Minibinder design against a Leuconostoc single-stranded DNA-binding protein

A leucine flanked by a run of glutamates marks this site on the single-stranded DNA-binding protein of Leuconostoc. It lies on a strand, offers a binder both a hydrophobic side chain and backbone to pair with, and has a helix close by. All structures and binding outcomes here come from computation, and none has been measured.

Target sequence: MNQVQLIGRLTRDVDLRYTQSGKAVATFTLAIDRPFRRDGDERVADFIPVVMWGKTAENITALTLKGHRIAIIGSLQSRSYVDKNDTKHYVIEVNGNEFELLENKKTTPQNETELGLTEDNLPY

Starting binder, 66 residues: DSYVRFYAELFDPEEIREIVRRFARINGAKLSEKELDEIVARIKREGGRVLLRFRRGKLTVIINPQ

The binder's first strand meets the target strand, with Val4 against target Leu63, Phe99 and Leu101. Its first helix reaches from target Leu101, which binder Ile19 covers, across to the target helix. This design is the current lead at the outset, and each mutant is made from and compared with the lead of the moment.

L59F changes a leucine on the binder's third strand that has no lasting target contact. All told, the mutant is predicted to bind about as well as the lead. Phenylalanine makes no steady contact either, which probably explains the tie.

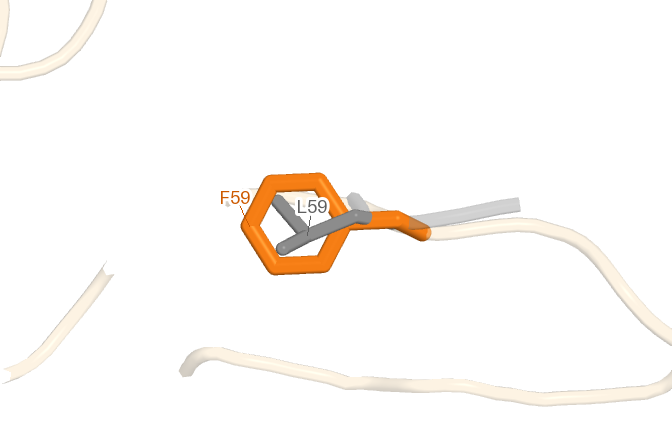
L59F, with the old side chain gray and the new one orange; target residues, blue in close-ups, are too distant to appear here. These views use one predicted model apiece and draw its polar contacts as dashes; some don't hold up in repeat predictions, and the text doesn't count them.

R22Y replaces a first-helix arginine that rests on target Leu63, near the like charge of target Lys105. If it is applied, predicted binding goes down. The mutant has no reliable pose, so one can only infer that a flexible polar side chain fits here better than a rigid ring.

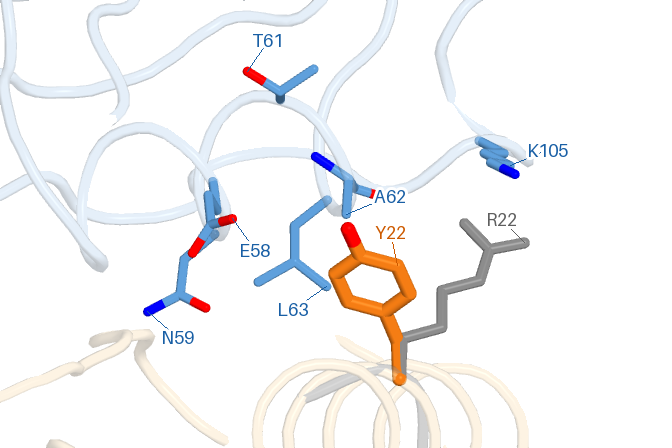
R22Y laid onto the earlier design's pose, near target Ala62, Leu63 and Lys105.

Y3I/R49K alters first-strand Tyr3, which grazes target Asn59 and Phe99, and second-strand Arg49, which forms a salt bridge with target Glu100. The pair is likely a wash. Ile3 grazes the same residues and Lys49 loses the bridge, suggesting that this bridge is dispensable.

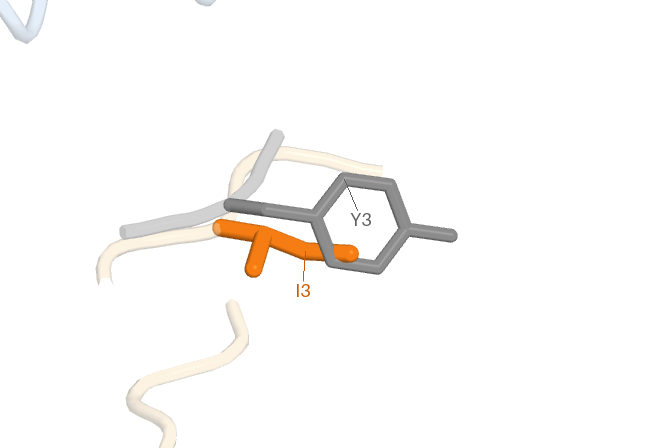
Y3I, with no target residue near enough to draw.

R22D/I26Y changes two first-helix residues: Arg22, on target Leu63, and Ile26, on target Glu58 and Ala62. Overall, this mutant is predicted to bind more weakly. No dependable pose emerges. An acid near an acidic surface or a bulky ring against the target helix could each be responsible.

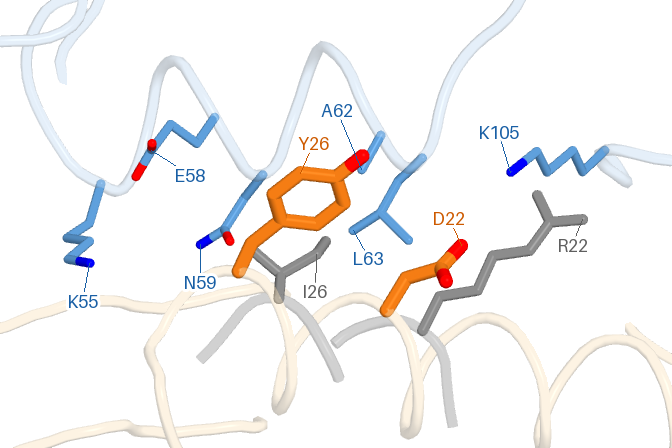
R22D/I26Y among target residues including Glu58, Ala62, Leu63 and Lys105.

Y7F/F11L changes first-strand Tyr7, which lies against target Glu100, and loop residue Phe11, which covers target Leu101, Glu103 and Asn104. With both applied, binding is expected to stay flat. The new side chains only brush the target and binder Arg22 leaves target Leu63, but binder Phe6 gains contact with target Leu101, perhaps offsetting the losses.

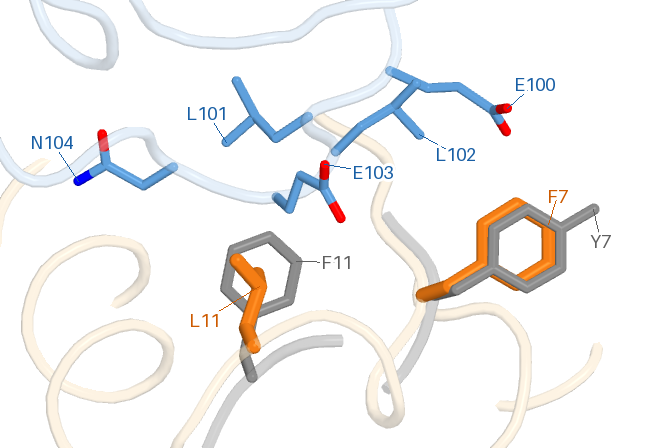
Y7F/F11L beside target Glu100 through Asn104.

R49H replaces the arginine bridged to target Glu100. The change is likely neutral. His49 sits against Glu100 and hydrogen bonds to it, so one polar contact appears to stand in for another. The starting design remains the current lead.

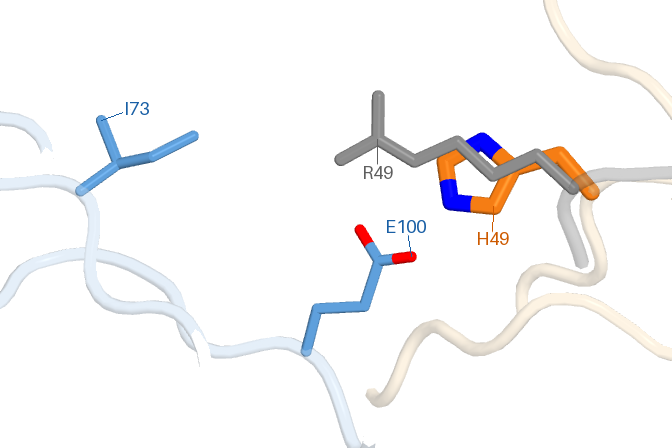
R49H with target Ile73 and Glu100.

I26V trims a carbon from the helix residue that touches target Glu58 and Ala62. All told, the mutant is predicted to bind far more strongly, and it becomes the current lead. Val26 contacts target Glu58, Asn59 and Tyr124, and its backbone hydrogen bonds to target Lys55. The smaller side chain plausibly lets the two helices settle together more snugly. In this lead, binder Arg22 also hydrogen bonds to the backbone of target Ala62.

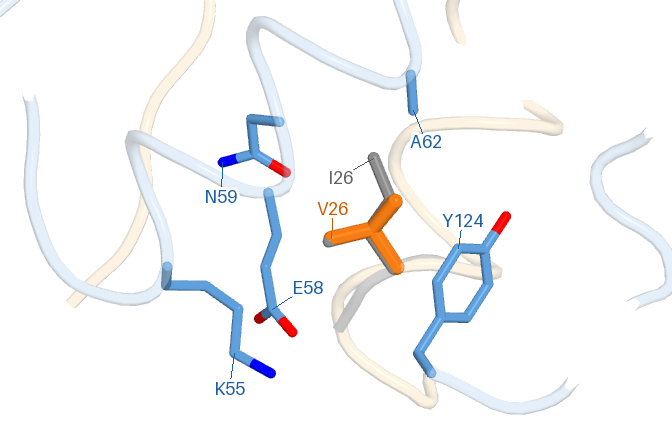
I26V, with the old binder laid onto the new pose, near target Lys55, Glu58, Asn59, Ala62 and Tyr124.

R5I/F23H changes first-strand Arg5, which forms a salt bridge with target Glu98, lies on Glu100 and pairs with the backbone of Leu101. It also changes first-helix Phe23, which rests on target Asn59. If both are applied, predicted binding falls sharply. The binder cannot be placed with confidence, and a lost salt bridge and poorer hydrophobic packing are both possible causes.

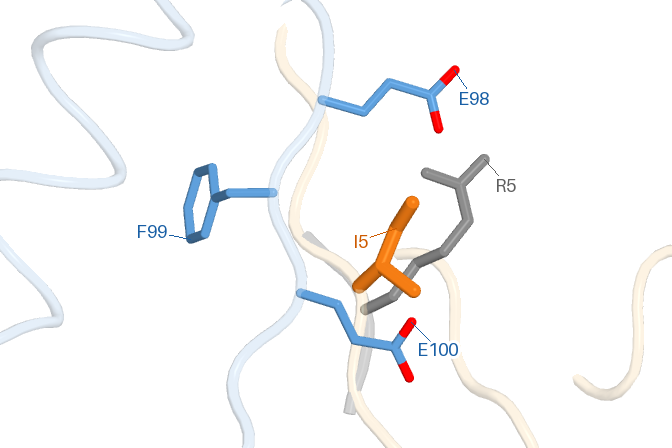
R5I with target Glu98, Phe99 and Glu100.

R5Y/R49H replaces the arginines bridged to target Glu98 and Glu100, respectively. This is likely a setback. Tyr5 touches both glutamates and makes backbone hydrogen bonds with target Phe99 and Leu101, while His49 hydrogen bonds to Glu100. Since R49H alone is neutral in the starting design, the lost charge at position 5 is the likelier cause, though losing both bridges together may matter.

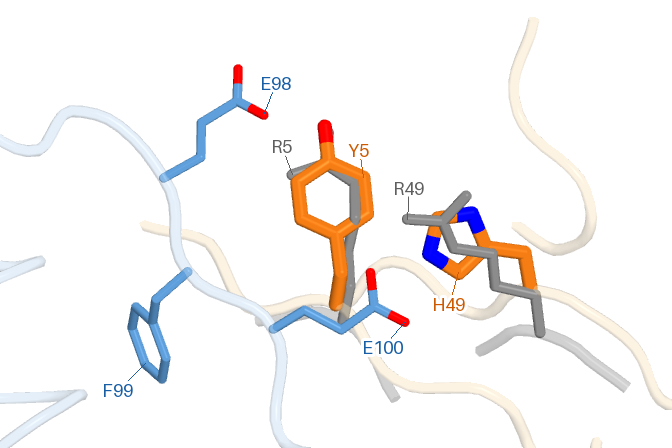
R5Y/R49H facing target Glu98, Phe99 and Glu100.

R22Y/R49Q changes Arg22, now in contact with target Ala62 and Leu63, and Arg49, the partner of target Glu100. Taken together, the changes give much weaker modelled binding. There is no trustworthy pose to inspect, but the direction agrees with R22Y alone.

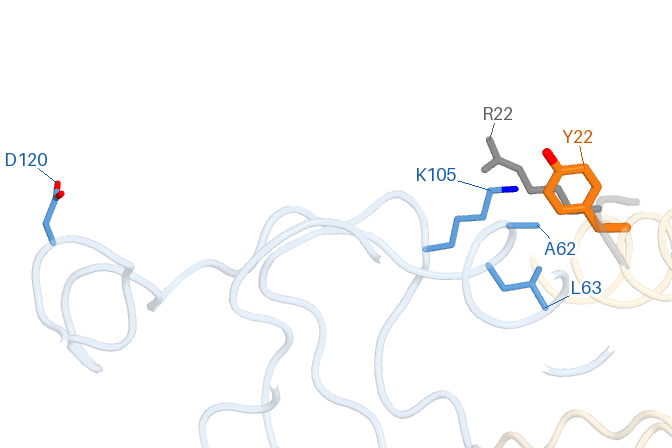
R22Y near target Ala62, Leu63, Lys105 and Asp120.

R22Y/R25K joins the same change at position 22 to one at first-helix Arg25, which has no steady target contact. With these applied, predicted binding drops steeply. Tyr22 keeps target Leu63 but lacks the hydrogen bond to Ala62, Lys25 skims target Leu122 and Tyr124, and binder Asn27 comes off target Lys55. The missing hydrogen bond may leave the helix less well seated.

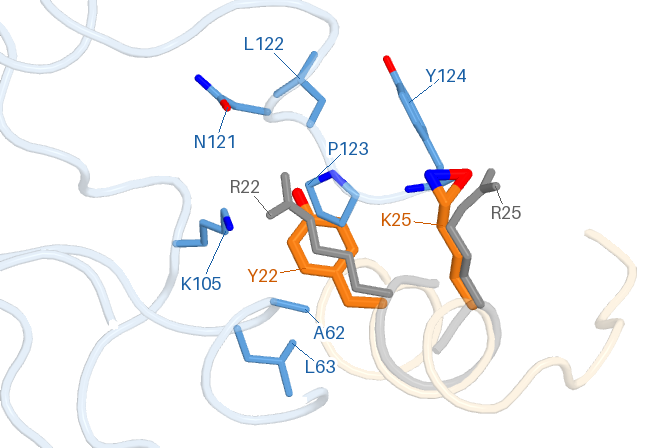
R22Y/R25K with target residues including Ala62, Leu63, Leu122 and Tyr124.

S2L/R22F changes Arg22 along with first-strand Ser2, which touches target Lys55 and hydrogen bonds to target Asn59. The pair is likely a large setback. No reliable pose is found. Neither new side chain can hydrogen bond, so either could contribute.

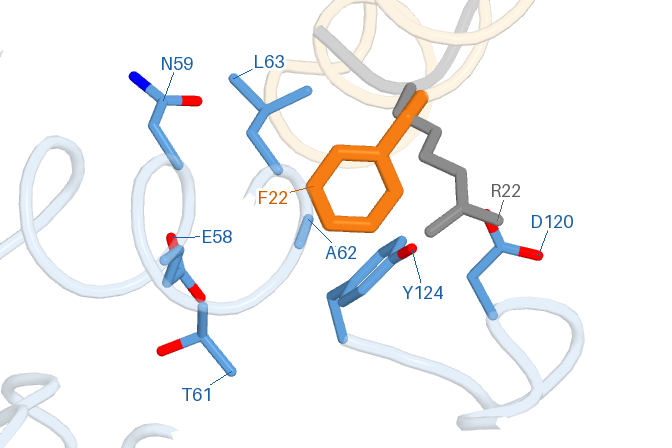
R22F laid onto the earlier design's pose, near target Glu58, Asn59, Ala62 and Leu63.

R5H/E15T changes Arg5, the partner of target Glu98, and first-helix Glu15, which touches target Asn104. All told, the mutant is predicted to bind more weakly. Thr15 still touches Asn104, and His5 keeps the contacts with target Glu100 and Leu101. The salt bridge is the visible loss and the probable cause, although neither change is tested alone.

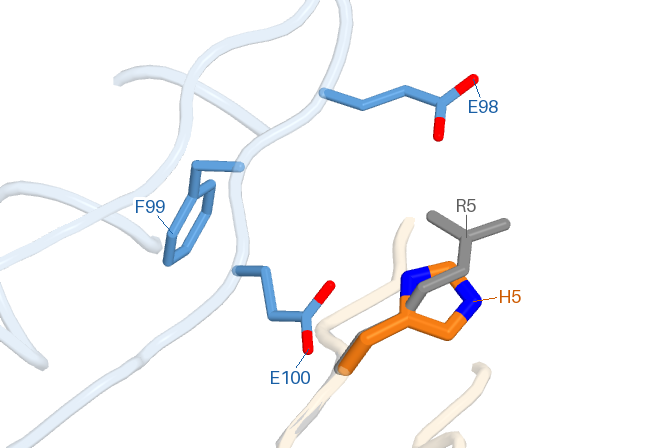
R5H beside target Glu98, Phe99 and Glu100.

Y3H/E9S replaces Tyr3, in glancing contact with target Asn59 and Phe99, and loop residue Glu9, which has no steady contact. If both are applied, predicted binding goes up, and this mutant becomes the current lead. His3 lies against target Glu98 and hydrogen bonds to it. Ser9 makes no steady contact, but removing an acid may also help against an acidic site, so the credit cannot be assigned.

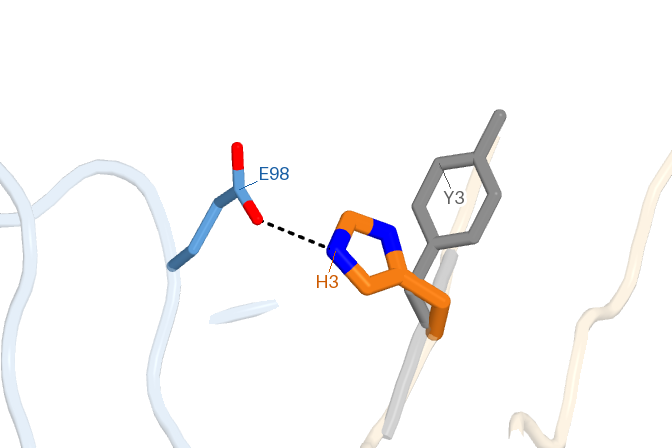
Y3H with target Glu98.

F23N/V26H changes two helix residues that meet target Asn59, with Val26 also engaging target Lys55 and Glu58. This is likely a major step back. The mutant has no dependable pose. Histidine may crowd the space that suits valine, and asparagine gives up a broad hydrophobic surface.

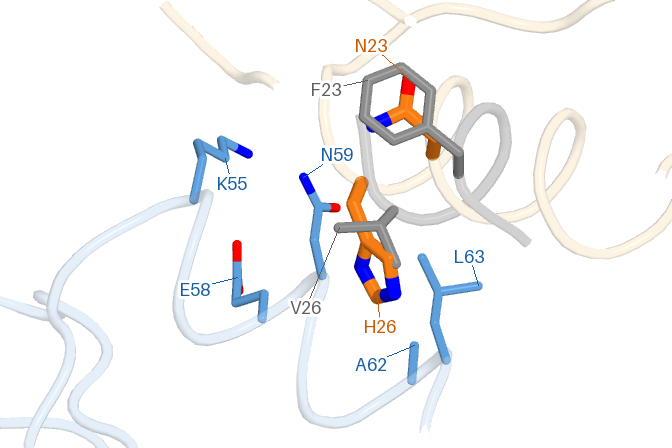
F23N/V26H against target Lys55, Glu58, Asn59, Ala62 and Leu63.

L10F/F23M changes loop residue Leu10, on target Leu102, and Phe23, on target Asn59. On balance, modelled binding is weaker. Phe10 reaches target Leu102 and Glu103 while binder Phe11 loses Glu103, and Met23 only brushes target Asn59 and Leu63. Looser helix packing or competition between the neighboring rings could explain the result.

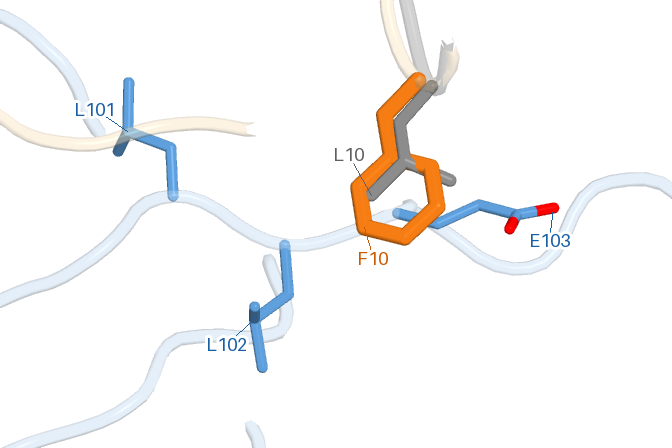
L10F with target Leu101, Leu102 and Glu103.

S2N enlarges the serine that contacts target Lys55 and Asn59. If it is applied, binding is expected to go down. Asn2 keeps both contacts, including the hydrogen bond, but binder Val26 loses target Asn59 and binder Asn27 loses target Lys55. The extra bulk seems to disturb the adjacent helix.

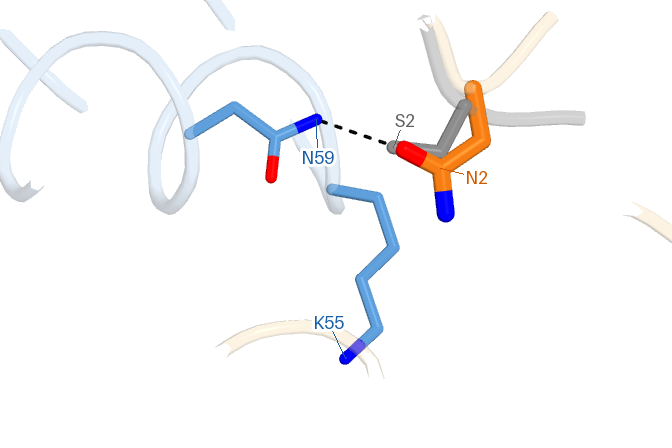
S2N beside target Lys55 and Asn59.

L10R/K58E changes Leu10, on target Leu102, and the binder's third-strand Lys58, which has no steady contact. The pair is likely an improvement and becomes the current lead. Arg10 only grazes Leu102, the binder's new Glu58 stays out of the interface, and binder Phe6 gains contact with target Leu101. That packing, or a positive charge near the acidic strand, may help, but the contacts do not clearly explain the gain.

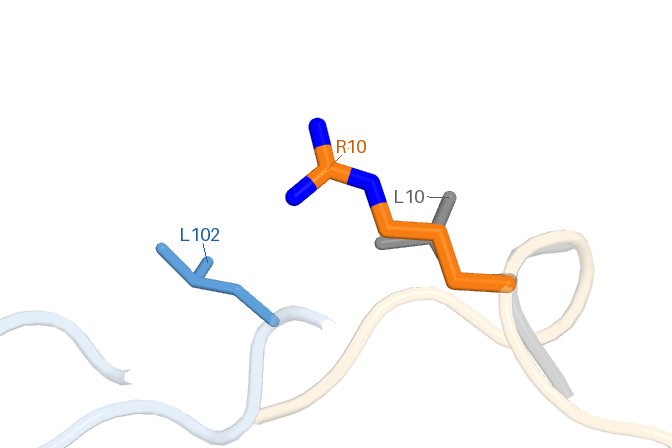
L10R with target Leu102.

F11M replaces the loop ring that now spans target Leu101 through Asn104. All told, the mutant is predicted to bind more weakly. Met11 has no steady contact, although binder Tyr7 gains a backbone hydrogen bond with target Leu101 and touches Leu102. Lost ring packing is the probable cost. The neutral Y7F/F11L result suggests this loss can be offset, but the Phe6 contact gained there is already present in this lead.

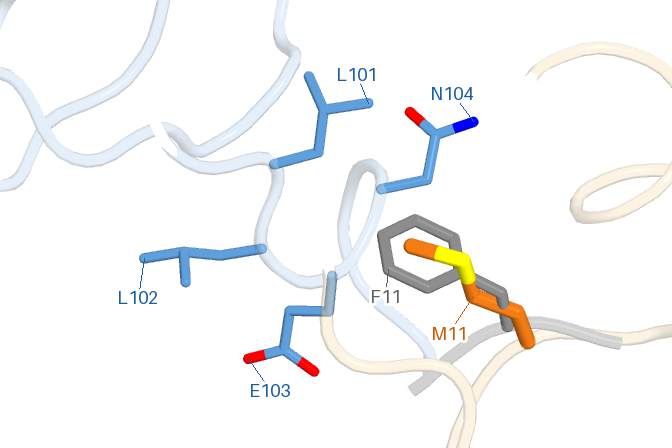
F11M beside target Leu101, Leu102, Glu103 and Asn104.

The best design overall carries Y3H/E9S/L10R/I26V/K58E. It is predicted to bind far better than the start, and its interface is modelled with confidence.

Final binder: DSHVRFYASRFDPEEIREIVRRFARVNGAKLSEKELDEIVARIKREGGRVLLRFRRGELTVIINPQ

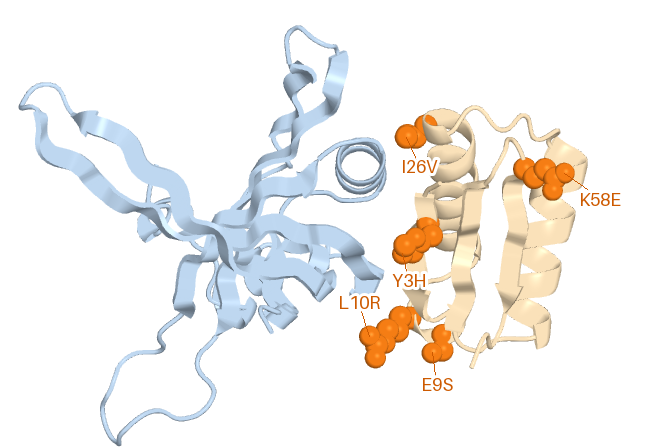
The whole final complex, with the target pale blue, the binder pale orange and side chains that differ from the start as orange spheres.

Along the target strand, the predictions favor a binder that pairs with the backbone of Leu101 and surrounds that residue with hydrophobic side chains, here Val4, Phe6, Phe11 and Ile19. Of these, only Phe11 is tested, and it is preferred over methionine. Target Glu98 is best served by binder Arg5, with His3 alongside as part of a favorable pair of changes. Every mutant lacking Arg5 fares worse, though each carries a second change. Binder position 49, opposite target Glu100, is more forgiving and accepts histidine or lysine in the starting design.

Against the target helix, the predictions favor small residues at binder positions 2 and 26: serine to hydrogen bond with target Asn59, and valine, the one change that gives a large gain by itself. They also favor keeping binder Arg22, which reaches the backbone of target Ala62, and, on the evidence of paired changes only, Phe23. They argue against aromatic or acidic residues at 22, rings at 26, added bulk at 2 and loss of the positive charge at 5.